# Nanobody design against a DUF370 domain-containing protein

Target, a DUF370 domain-containing protein from Acidaminococcaceae (possibly a single domain of it): MYVHLGGGCLIRAAEIIGIFSVKDNKDFYKGLKNKDGKFYEAEDLSEGGVIDSIVLSQEKIYLSAVSASTLQKRINQKLIYHNGGNNG

Starting nanobody (VHH): QVQLQESGGGLVQPGGSLRLSCAASGFSLEDRNMYWVRQAPEKGLEWVSTINGNGGPTYYKESVKGRFTVSRDNAKNTLYLQMNSLKPEDAAQYYCATTGREIILGNRLYRGQGTQVTVSS

A model of the two together, with the target as the first chain:
């Protein structure tokens, strides 16, 4: 039920509303950055690395160095293991 | 308490226009970044537009540039999304959202209940 977003952050998969690749959502990312280059409304989990994804949760906005495709794979793998008997 | 209430959705033909409103209460939207997102039944959540606070710039998803305009009226404490040249792919539940300034939990996300936009002949 939990997905690692990087930066030591674990979040329940059910709390994720959307995962956005920065590559495909450049203006969304640009609008999250303040004039001083910092993020005041989003929690930056990249630890100084390249931010690859924006994660919208029921609680807040996260910025992750993990790609959107990798996060989706982690969600899919967690659901498979959690459900136990459903993989073919 | 922070509340957002979307309105202005409805049924429109392709090529038509709608103006969505997002009424804010419990805070002033003037100094807030405000977001429009949408969700259609067969798609994940999509970011549509951002308007930065304090007279800051606007940003748009590429597929809506030139058709949609985000704005706000600080006197009415209301965010707008003017949608022109609507296409079937724009049909979705539209939500406005913002982050709060909570002392303990930081920048918590708030959003409204949404308003439905339907595009069909």
């Amino acid at each position: 039920m939990y997905v690692h977003l990087g930066g030591g952050c674990l979040i329940r998969a059910a709390e994720i509303i959307g995962i956005f690749s920065v590559k495909d959502n450049k203006d969304f990312y640009k609008g999250l950055k303040n004039k001083d280059g910092k993020f005041y409304e989003a929690e930056d989990l990249s630890e100084g690395g390249v931010i690859d994804s924006i994660v919208l949760s029921q609680e807040k906005i996260y910025l992750s160095a993990v790609s959107a495709s990798t996060l989706q794979k982690r969600i899919n793998q967690k659901l498979i293991y959690h459900n136990g008997g459903n993989n073919g | 308490q922070v509340q957002l209430q979307e309105s202005g959705g409805g049924l429109v033909q392709p090529g038509g226009s709608l103006r969505l409103s997002c009424a804010a209460s419990g805070f002033s939207l003037e100094d807030r970044n405000m977001y429009w997102v949408r969700q259609a039944p067969e798609k994940g959540l999509e970011w549509v537009s951002t308007i930065n606070g304090n007279g800051g710039p606007t940003y748009y998803k590429e597929s809506v540039k030139g058709r949609f305009t985000v704005s706000r009226d600080n006197a009415k404490n209301t965010l707008y999304l003017q949608m022109n040249s609507l296409k079937p792919e724009d049909a979705a539940q539209y939500y406005c959202a913002t982050t709060g300034r909570e002392i303990i939990l930081g920048n918590r996300l708030y959003r409204g209940q949404g308003t439905q936009v339907t595009v069909s002949s």

Residues are numbered sequentially along each chain, not by an antibody scheme. Every structure and effect described here was predicted, and none was measured.

The site spanned a target helix (D27, F28, K30, G31, L32), hydrophobic strand residues (I17, F20, L56, I61) and the acidic loop residues E41 and E59. Binder Y35, W47, N52, Y59 and K65 met the helix, while CDR3 reached the strands and loops.

## Around target E41 and the helix

The first variant carried N107P in CDR3, where the asparagine had only grazed target Y40, E59 and K60. Predicted affinity rose, and this became the running best. The proline rested against target E41 and may also have stiffened the loop.

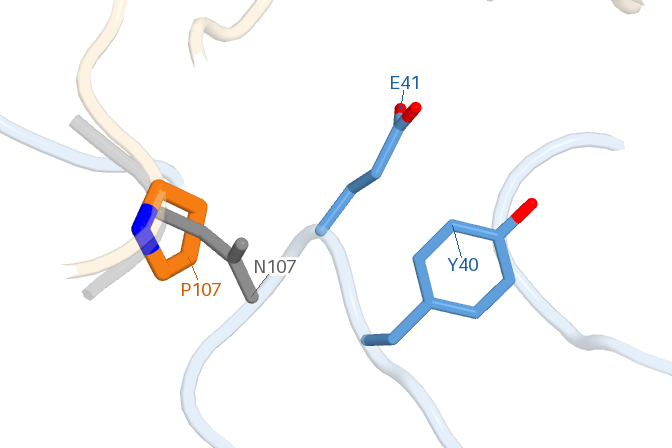
N107P beside target Y40 and E41, with the old side chain in gray, the new one in orange and target residues in blue. Here and below, any dashes link polar atoms that lie close in one sampled model; a bond that most other predictions lack is treated as absent in the text.

Y35V and T99V replaced two hydrogen-bond partners of target E41. The tyrosine had also covered target F28 and L32, and the threonine had touched I61. This variant was expected to be a much weaker binder. V99 kept target I61, but V35 hardly reached F28, and P107 left E41. Lost aromatic cover of the helix was a plausible cause, though the swaps were not separated.

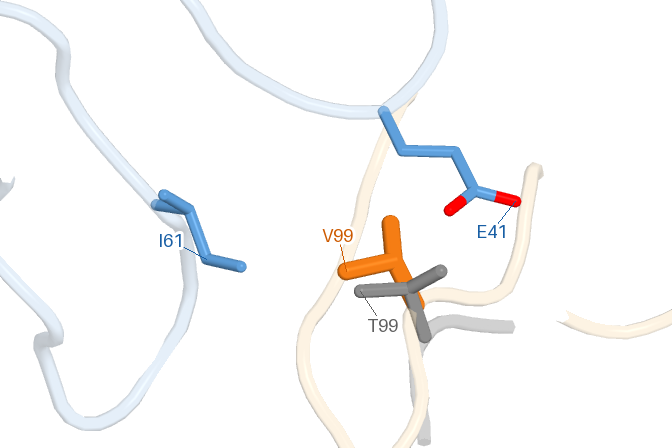
T99V with target E41 and I61.

N33Y, N52L, Y59F and T99N came together. Binder N33 and T99 had hydrogen-bonded to target E41 and N52 to the G31 backbone, while Y59 had lain along target D27, K30 and G31. Predicted affinity fell sharply. No reliable pose emerged, so contacts could not explain the drop.

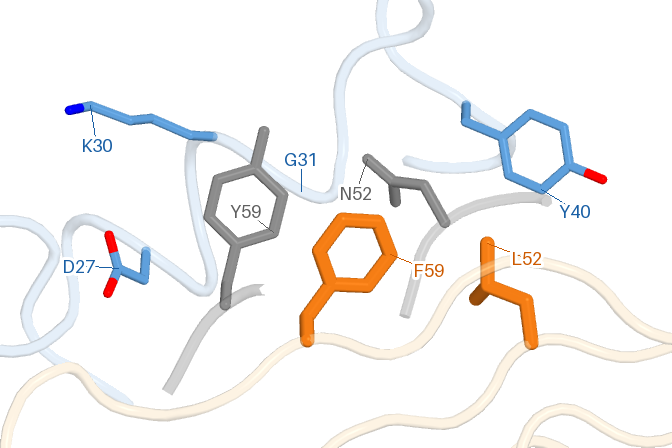
Y59F and N52L with target D27, K30, G31 and Y40.

Y35A and Y59F changed both tyrosines that lay on the target helix. The pair was predicted to weaken binding greatly. The binder shifted, leaving A35 just brushing target Y40 and F59 against target F39, and binder N33 and N52 lost their hydrogen bonds. The tyrosines probably helped hold the pose.

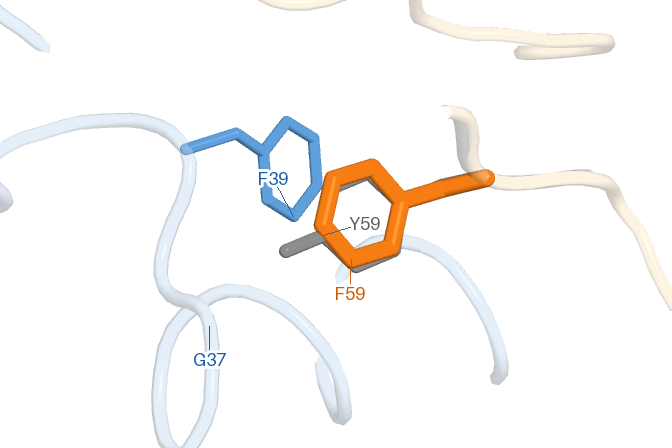
Y59F with target G37 and F39, the old binder laid onto the new pose.

## CDR3 and the target strands

D31E and N54D altered binder positions with no lasting contact, while T99I and P107N in the same variant replaced two residues touching target E41. Predicted affinity held about level, and the swaps were not kept. I99 stayed on target I61, and binder L109 moved its backbone hydrogen bond from target E59 to Q58. The threonine's bond to E41 therefore seemed dispensable.

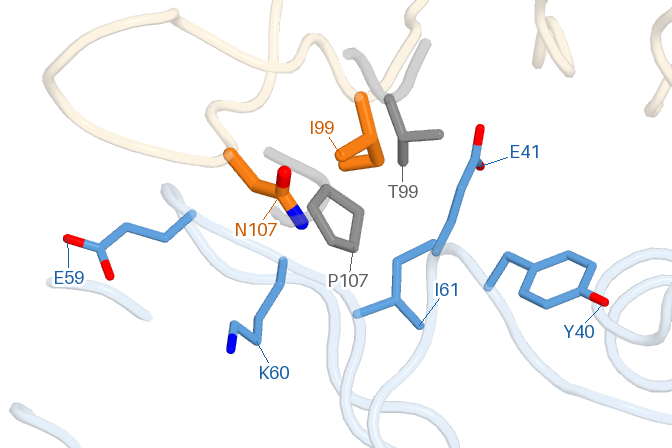
T99I and P107N with target Y40, E41, E59, K60 and I61.

R101V removed an arginine that had only skimmed target Y40. The swap was predicted to weaken binding. Valine found no steady partner, and so small a change in contacts explained little. The positive charge may have suited the nearby acidic target loops.

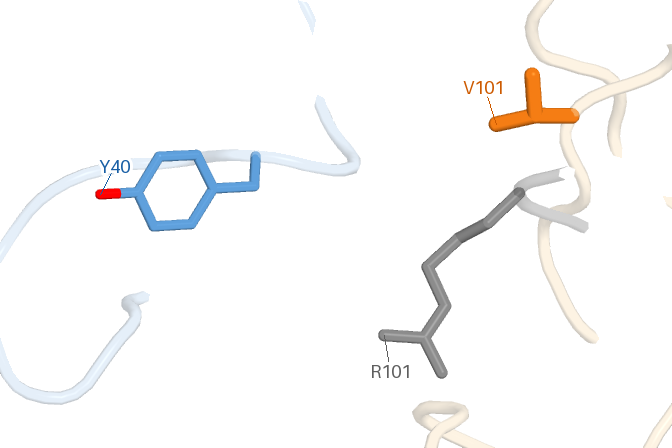
R101V with target Y40.

The next variant combined N54G, T99I, I103S and L109F. Binder N54 and I103 had lacked steady contacts, T99 had touched target E41 and I61, and L109 had sat on target L56, E59 and I61. It was expected to be a stronger binder, and all four swaps entered the running best. F109 lay against target I17, L56 and Q58, with a backbone hydrogen bond to Q58. I99 kept target I61, and binder R101 reached E41. The ring probably suited the hydrophobic strands, although its share of the gain was not isolated.

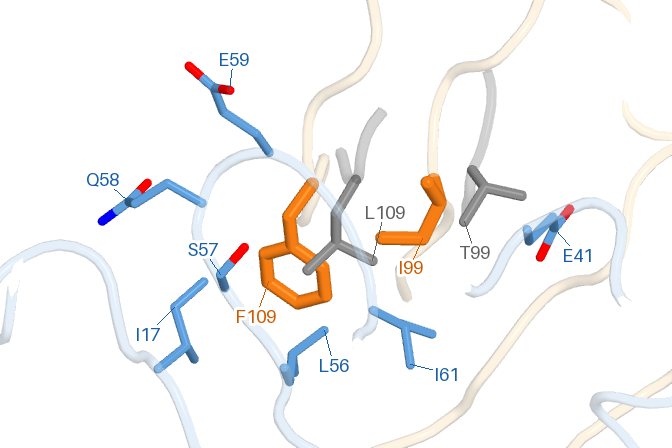
L109F and T99I with target I17, E41, L56, S57, Q58, E59 and I61.

R101F and R108S removed two CDR3 arginines. R101 had touched target E41 and bonded to the Y40 backbone, and R108 had paired backbone to backbone with target E59. Predicted affinity fell steeply. F101 had no stable contact, and S108 only brushed target Q58 and E59. Losing positive charge beside two glutamates was a likely contributor.

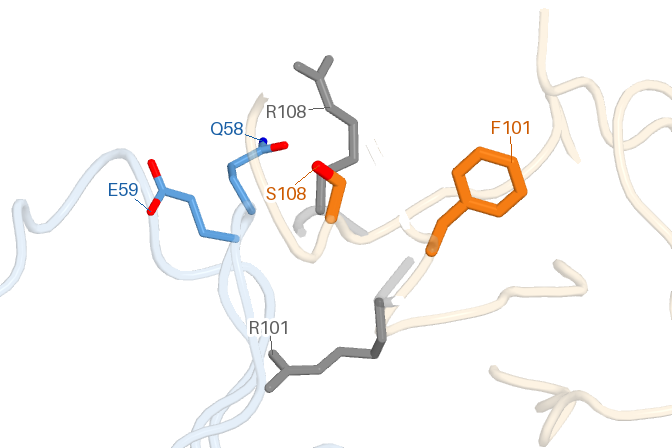
R101F and R108S with target Q58 and E59, the old binder laid onto the new pose.

## CDR1, CDR2 and their target neighbours

E30S and G55D changed two binder residues that had no regular contact with the target. Predicted binding was essentially unchanged, as was the running best. Neither new residue engaged the target, which probably explained the indifference.

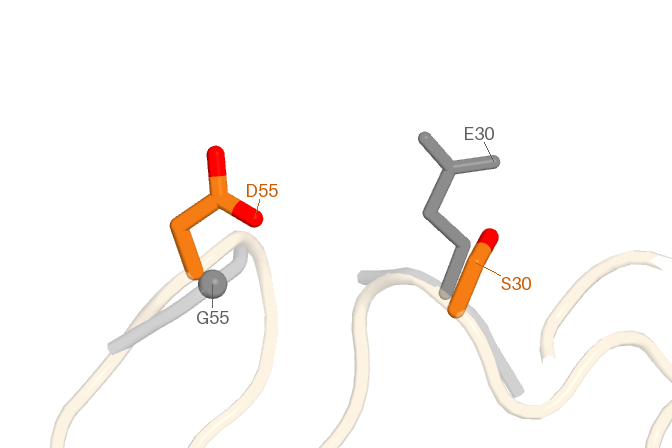
G55D and E30S, with no target residue close enough to draw.

N33H replaced a residue resting on target E41, and its companion R108Q replaced one bonded to the target E59 backbone. The variant was expected to bind about as well and was not kept. H33 settled on target Y40, Q108 made only glancing contacts, and binder R101 gained a salt bridge to target E41. The gains may have offset the lost hydrogen bonds.

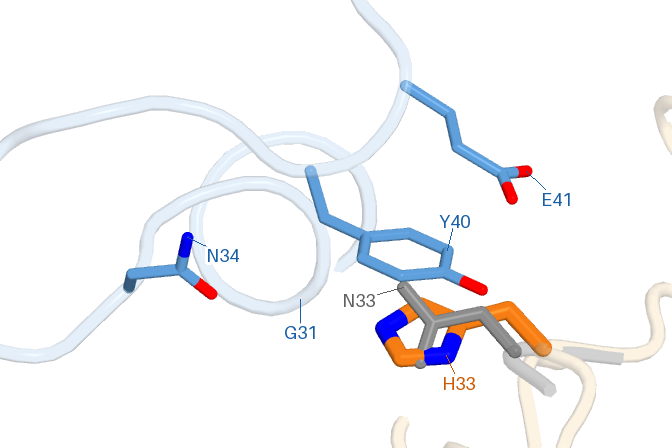
N33H with target G31, N34, Y40 and E41.

Y59R and F109L exchanged the ring on target D27, K30 and G31 and the ring on target I17, L56 and Q58. Together they were predicted to weaken binding substantially. R59 formed a salt bridge with target D27 but left G31, and L109 retained only target L56. The new charge pair apparently could not make up for the lost packing.

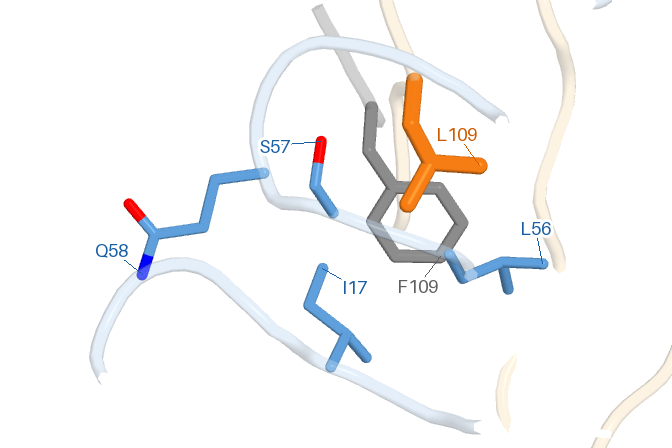
F109L with target I17, L56, S57 and Q58.

G53P and G55D replaced two CDR2 glycines without steady target partners. Predicted affinity rose, and both swaps joined the running best. P53 and binder N52 now pressed on target Y40, N33 bonded to the target G31 backbone, and R101 formed a salt bridge with target E41. D55 remained free and had appeared in a neutral variant, so the proline was the likelier cause, perhaps by also bracing the loop.

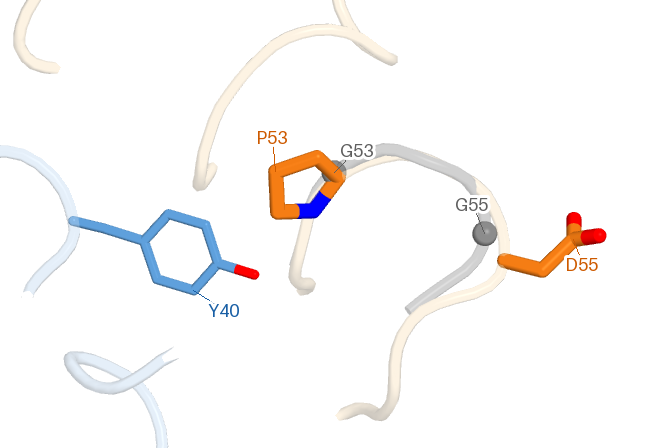
G53P and G55D with target Y40.

## The target's S57 to I61 segment

Y35L, Y59W, I99H and P107G were made together. The tyrosines had covered the target helix, I99 had touched target E41, K60 and I61, and P107 had made only light contacts. The result was expected to be a weaker binder. W59 preserved its position's contacts and H99 bonded to the backbone of target S57, E59 and K60, but L35 lost target L32. Thinner helix cover or a looser CDR3 may have outweighed the new bonds.

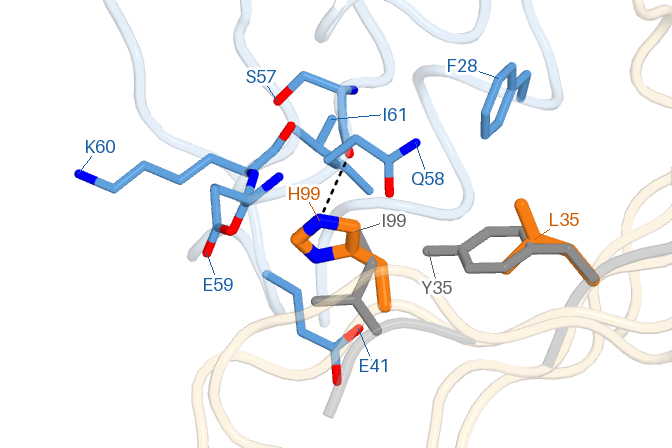
I99H and Y35L with target F28, E41 and S57 through I61.

I99Y alone replaced that same isoleucine on target E41, K60 and I61. Predicted affinity scarcely moved, and isoleucine stayed. The tyrosine added contact with target E59 and a bond to the S57 backbone, but binder R101 lost its salt bridge and F109 lost target L56. The larger residue seemed to fit at its neighbours' expense.

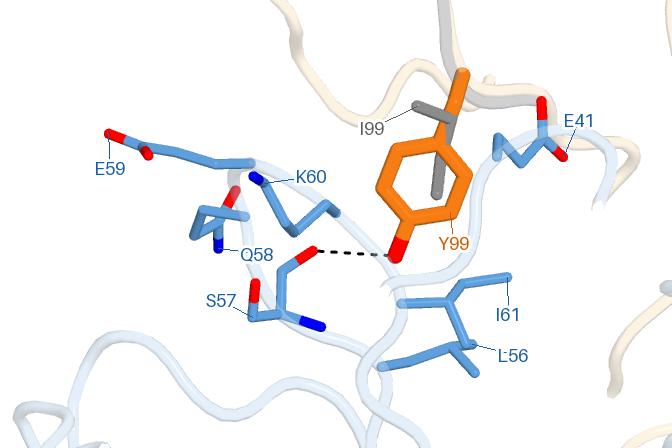
I99Y with target E41 and L56 through I61.

N52P came with F109M. The asparagine had bonded to the target G31 backbone and touched Y40, and the phenylalanine had covered target I17, L56 and Q58. A large fall in predicted affinity followed. M109 kept most of those contacts, whereas P52 had no steady ones, and binder N33 and P53 both left target Y40. Disruption of CDR2 looked the more likely cause.

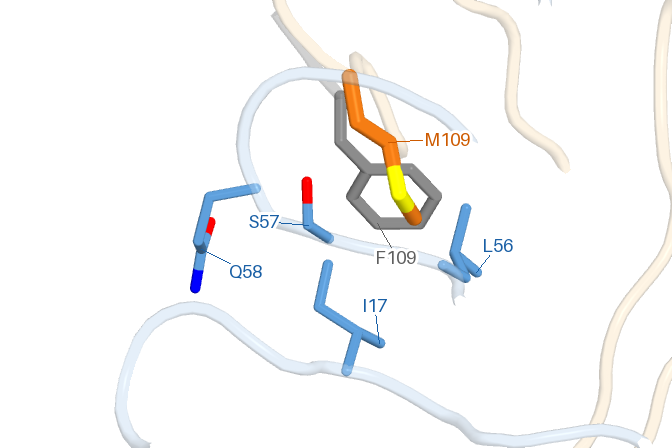
F109M with target I17, L56, S57 and Q58.

Another variant carried Y35L, R101N, R108K and F109A. Y35 had covered target F28 and L32, R101 had paired with target E41, R108 had grazed target Q58 and E59, and F109 had lain on the strands. It was expected to be a far weaker binder. K108 touched target Q58, but the salt bridge, the L32 contact and the packing at binder position 109 all vanished. Several losses probably added up.

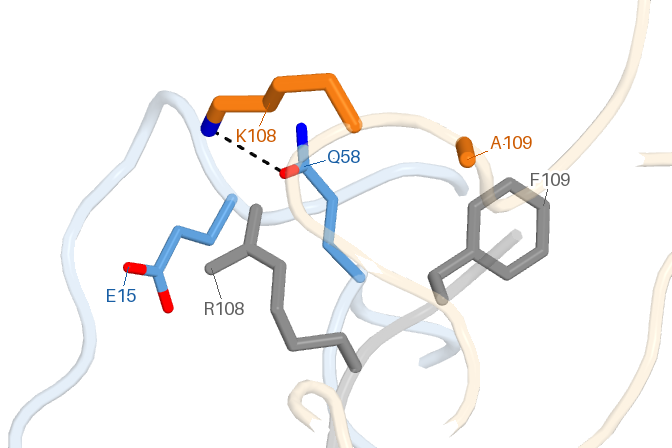
F109A and R108K with target E15 and Q58, the old binder laid onto the new pose.

Y59K, R101Y, R108N and F109Y changed, respectively, a contact with the target helix, the salt bridge to target E41, a light touch on target Q58 and E59, and the ring on the strands. Predicted affinity fell heavily. The binder took a different pose, in which K59 bonded to the target G31 backbone and the three new CDR3 residues had no lasting contacts. No single swap could be blamed.

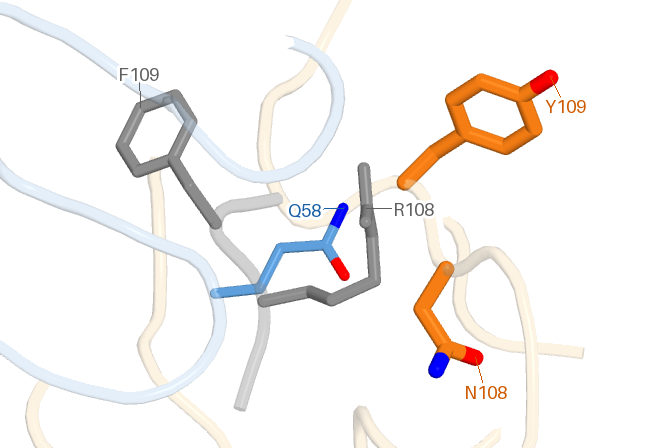
F109Y and R108N with target Q58, the old binder laid onto the new pose.

## Around target G31 and Y40

N33D and N52T replaced two asparagines that had each bonded to the target G31 backbone and leaned on Y40. The swaps were predicted to weaken binding severely. No dependable pose was found, leaving the reason uncertain. Charged aspartate cannot donate a side-chain hydrogen bond to a backbone carbonyl, and threonine may have been too short.

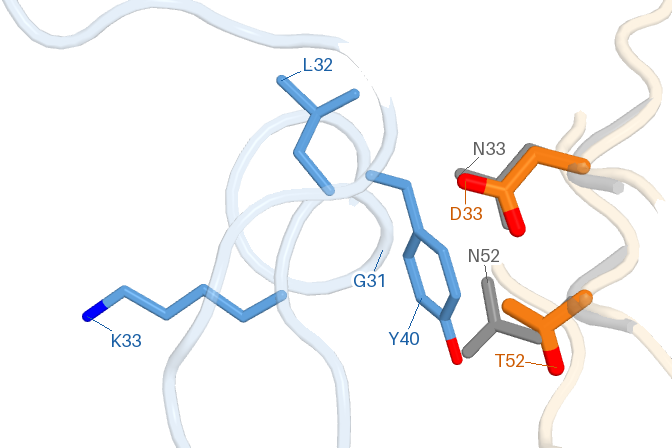
N33D and N52T with target G31, L32, K33 and Y40, the variant laid onto the earlier design's pose.

T50V, N52F, Y59F and R108Y formed one variant. T50 had skimmed target F28 and G31, N52 had held target G31 and Y40, Y59 had lain along the helix, and R108 had brushed target Q58 and E59. Predicted affinity fell a long way. The binder could not be placed with confidence, so no contacts explained this, though a bulky ring in place of N52 was one plausible cause.

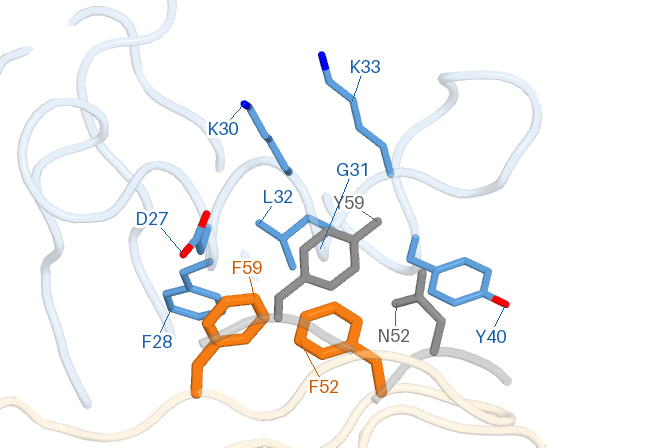
N52F and Y59F with target D27, F28, K30, G31, L32, K33 and Y40.

## The whole interface

The best design overall carried G53P, N54G, G55D, T99I, I103S, N107P and L109F. It had a confidently modelled interface and was expected to be a far stronger binder than the start.

Final sequence: QVQLQESGGGLVQPGGSLRLSCAASGFSLEDRNMYWVRQAPEKGLEWVSTINPGDGPTYYKESVKGRFTVSRDNAKNTLYLQMNSLKPEDAAQYYCATIGRESILGPRFYRGQGTQVTVSS

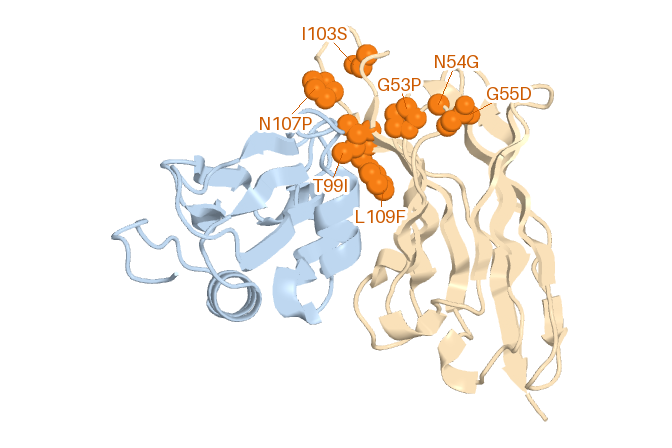
The final complex, with the target in pale blue, the binder in pale orange and side chains that differ from the start as orange spheres.

The predictions favored aromatic cover on both parts of the site: binder Y35, W47 and Y59 on the target helix, and F109 on target I17, L56 and Q58. They also favored the amides of binder N33 and N52 at the target G31 backbone, with P53 against Y40, although histidine at 33 was tolerated. Positive charge met the acidic residues, with binder R101 at target E41 and the unvaried K65 at target D27. Binder position 99 accepted threonine, isoleucine or tyrosine over target I61.

The predictions argued against removing binder R101, shrinking Y35, or replacing N52, Y59 or F109, though only the first was tested alone. New hydrogen bonds or salt bridges did not rescue variants that gave up aromatic packing.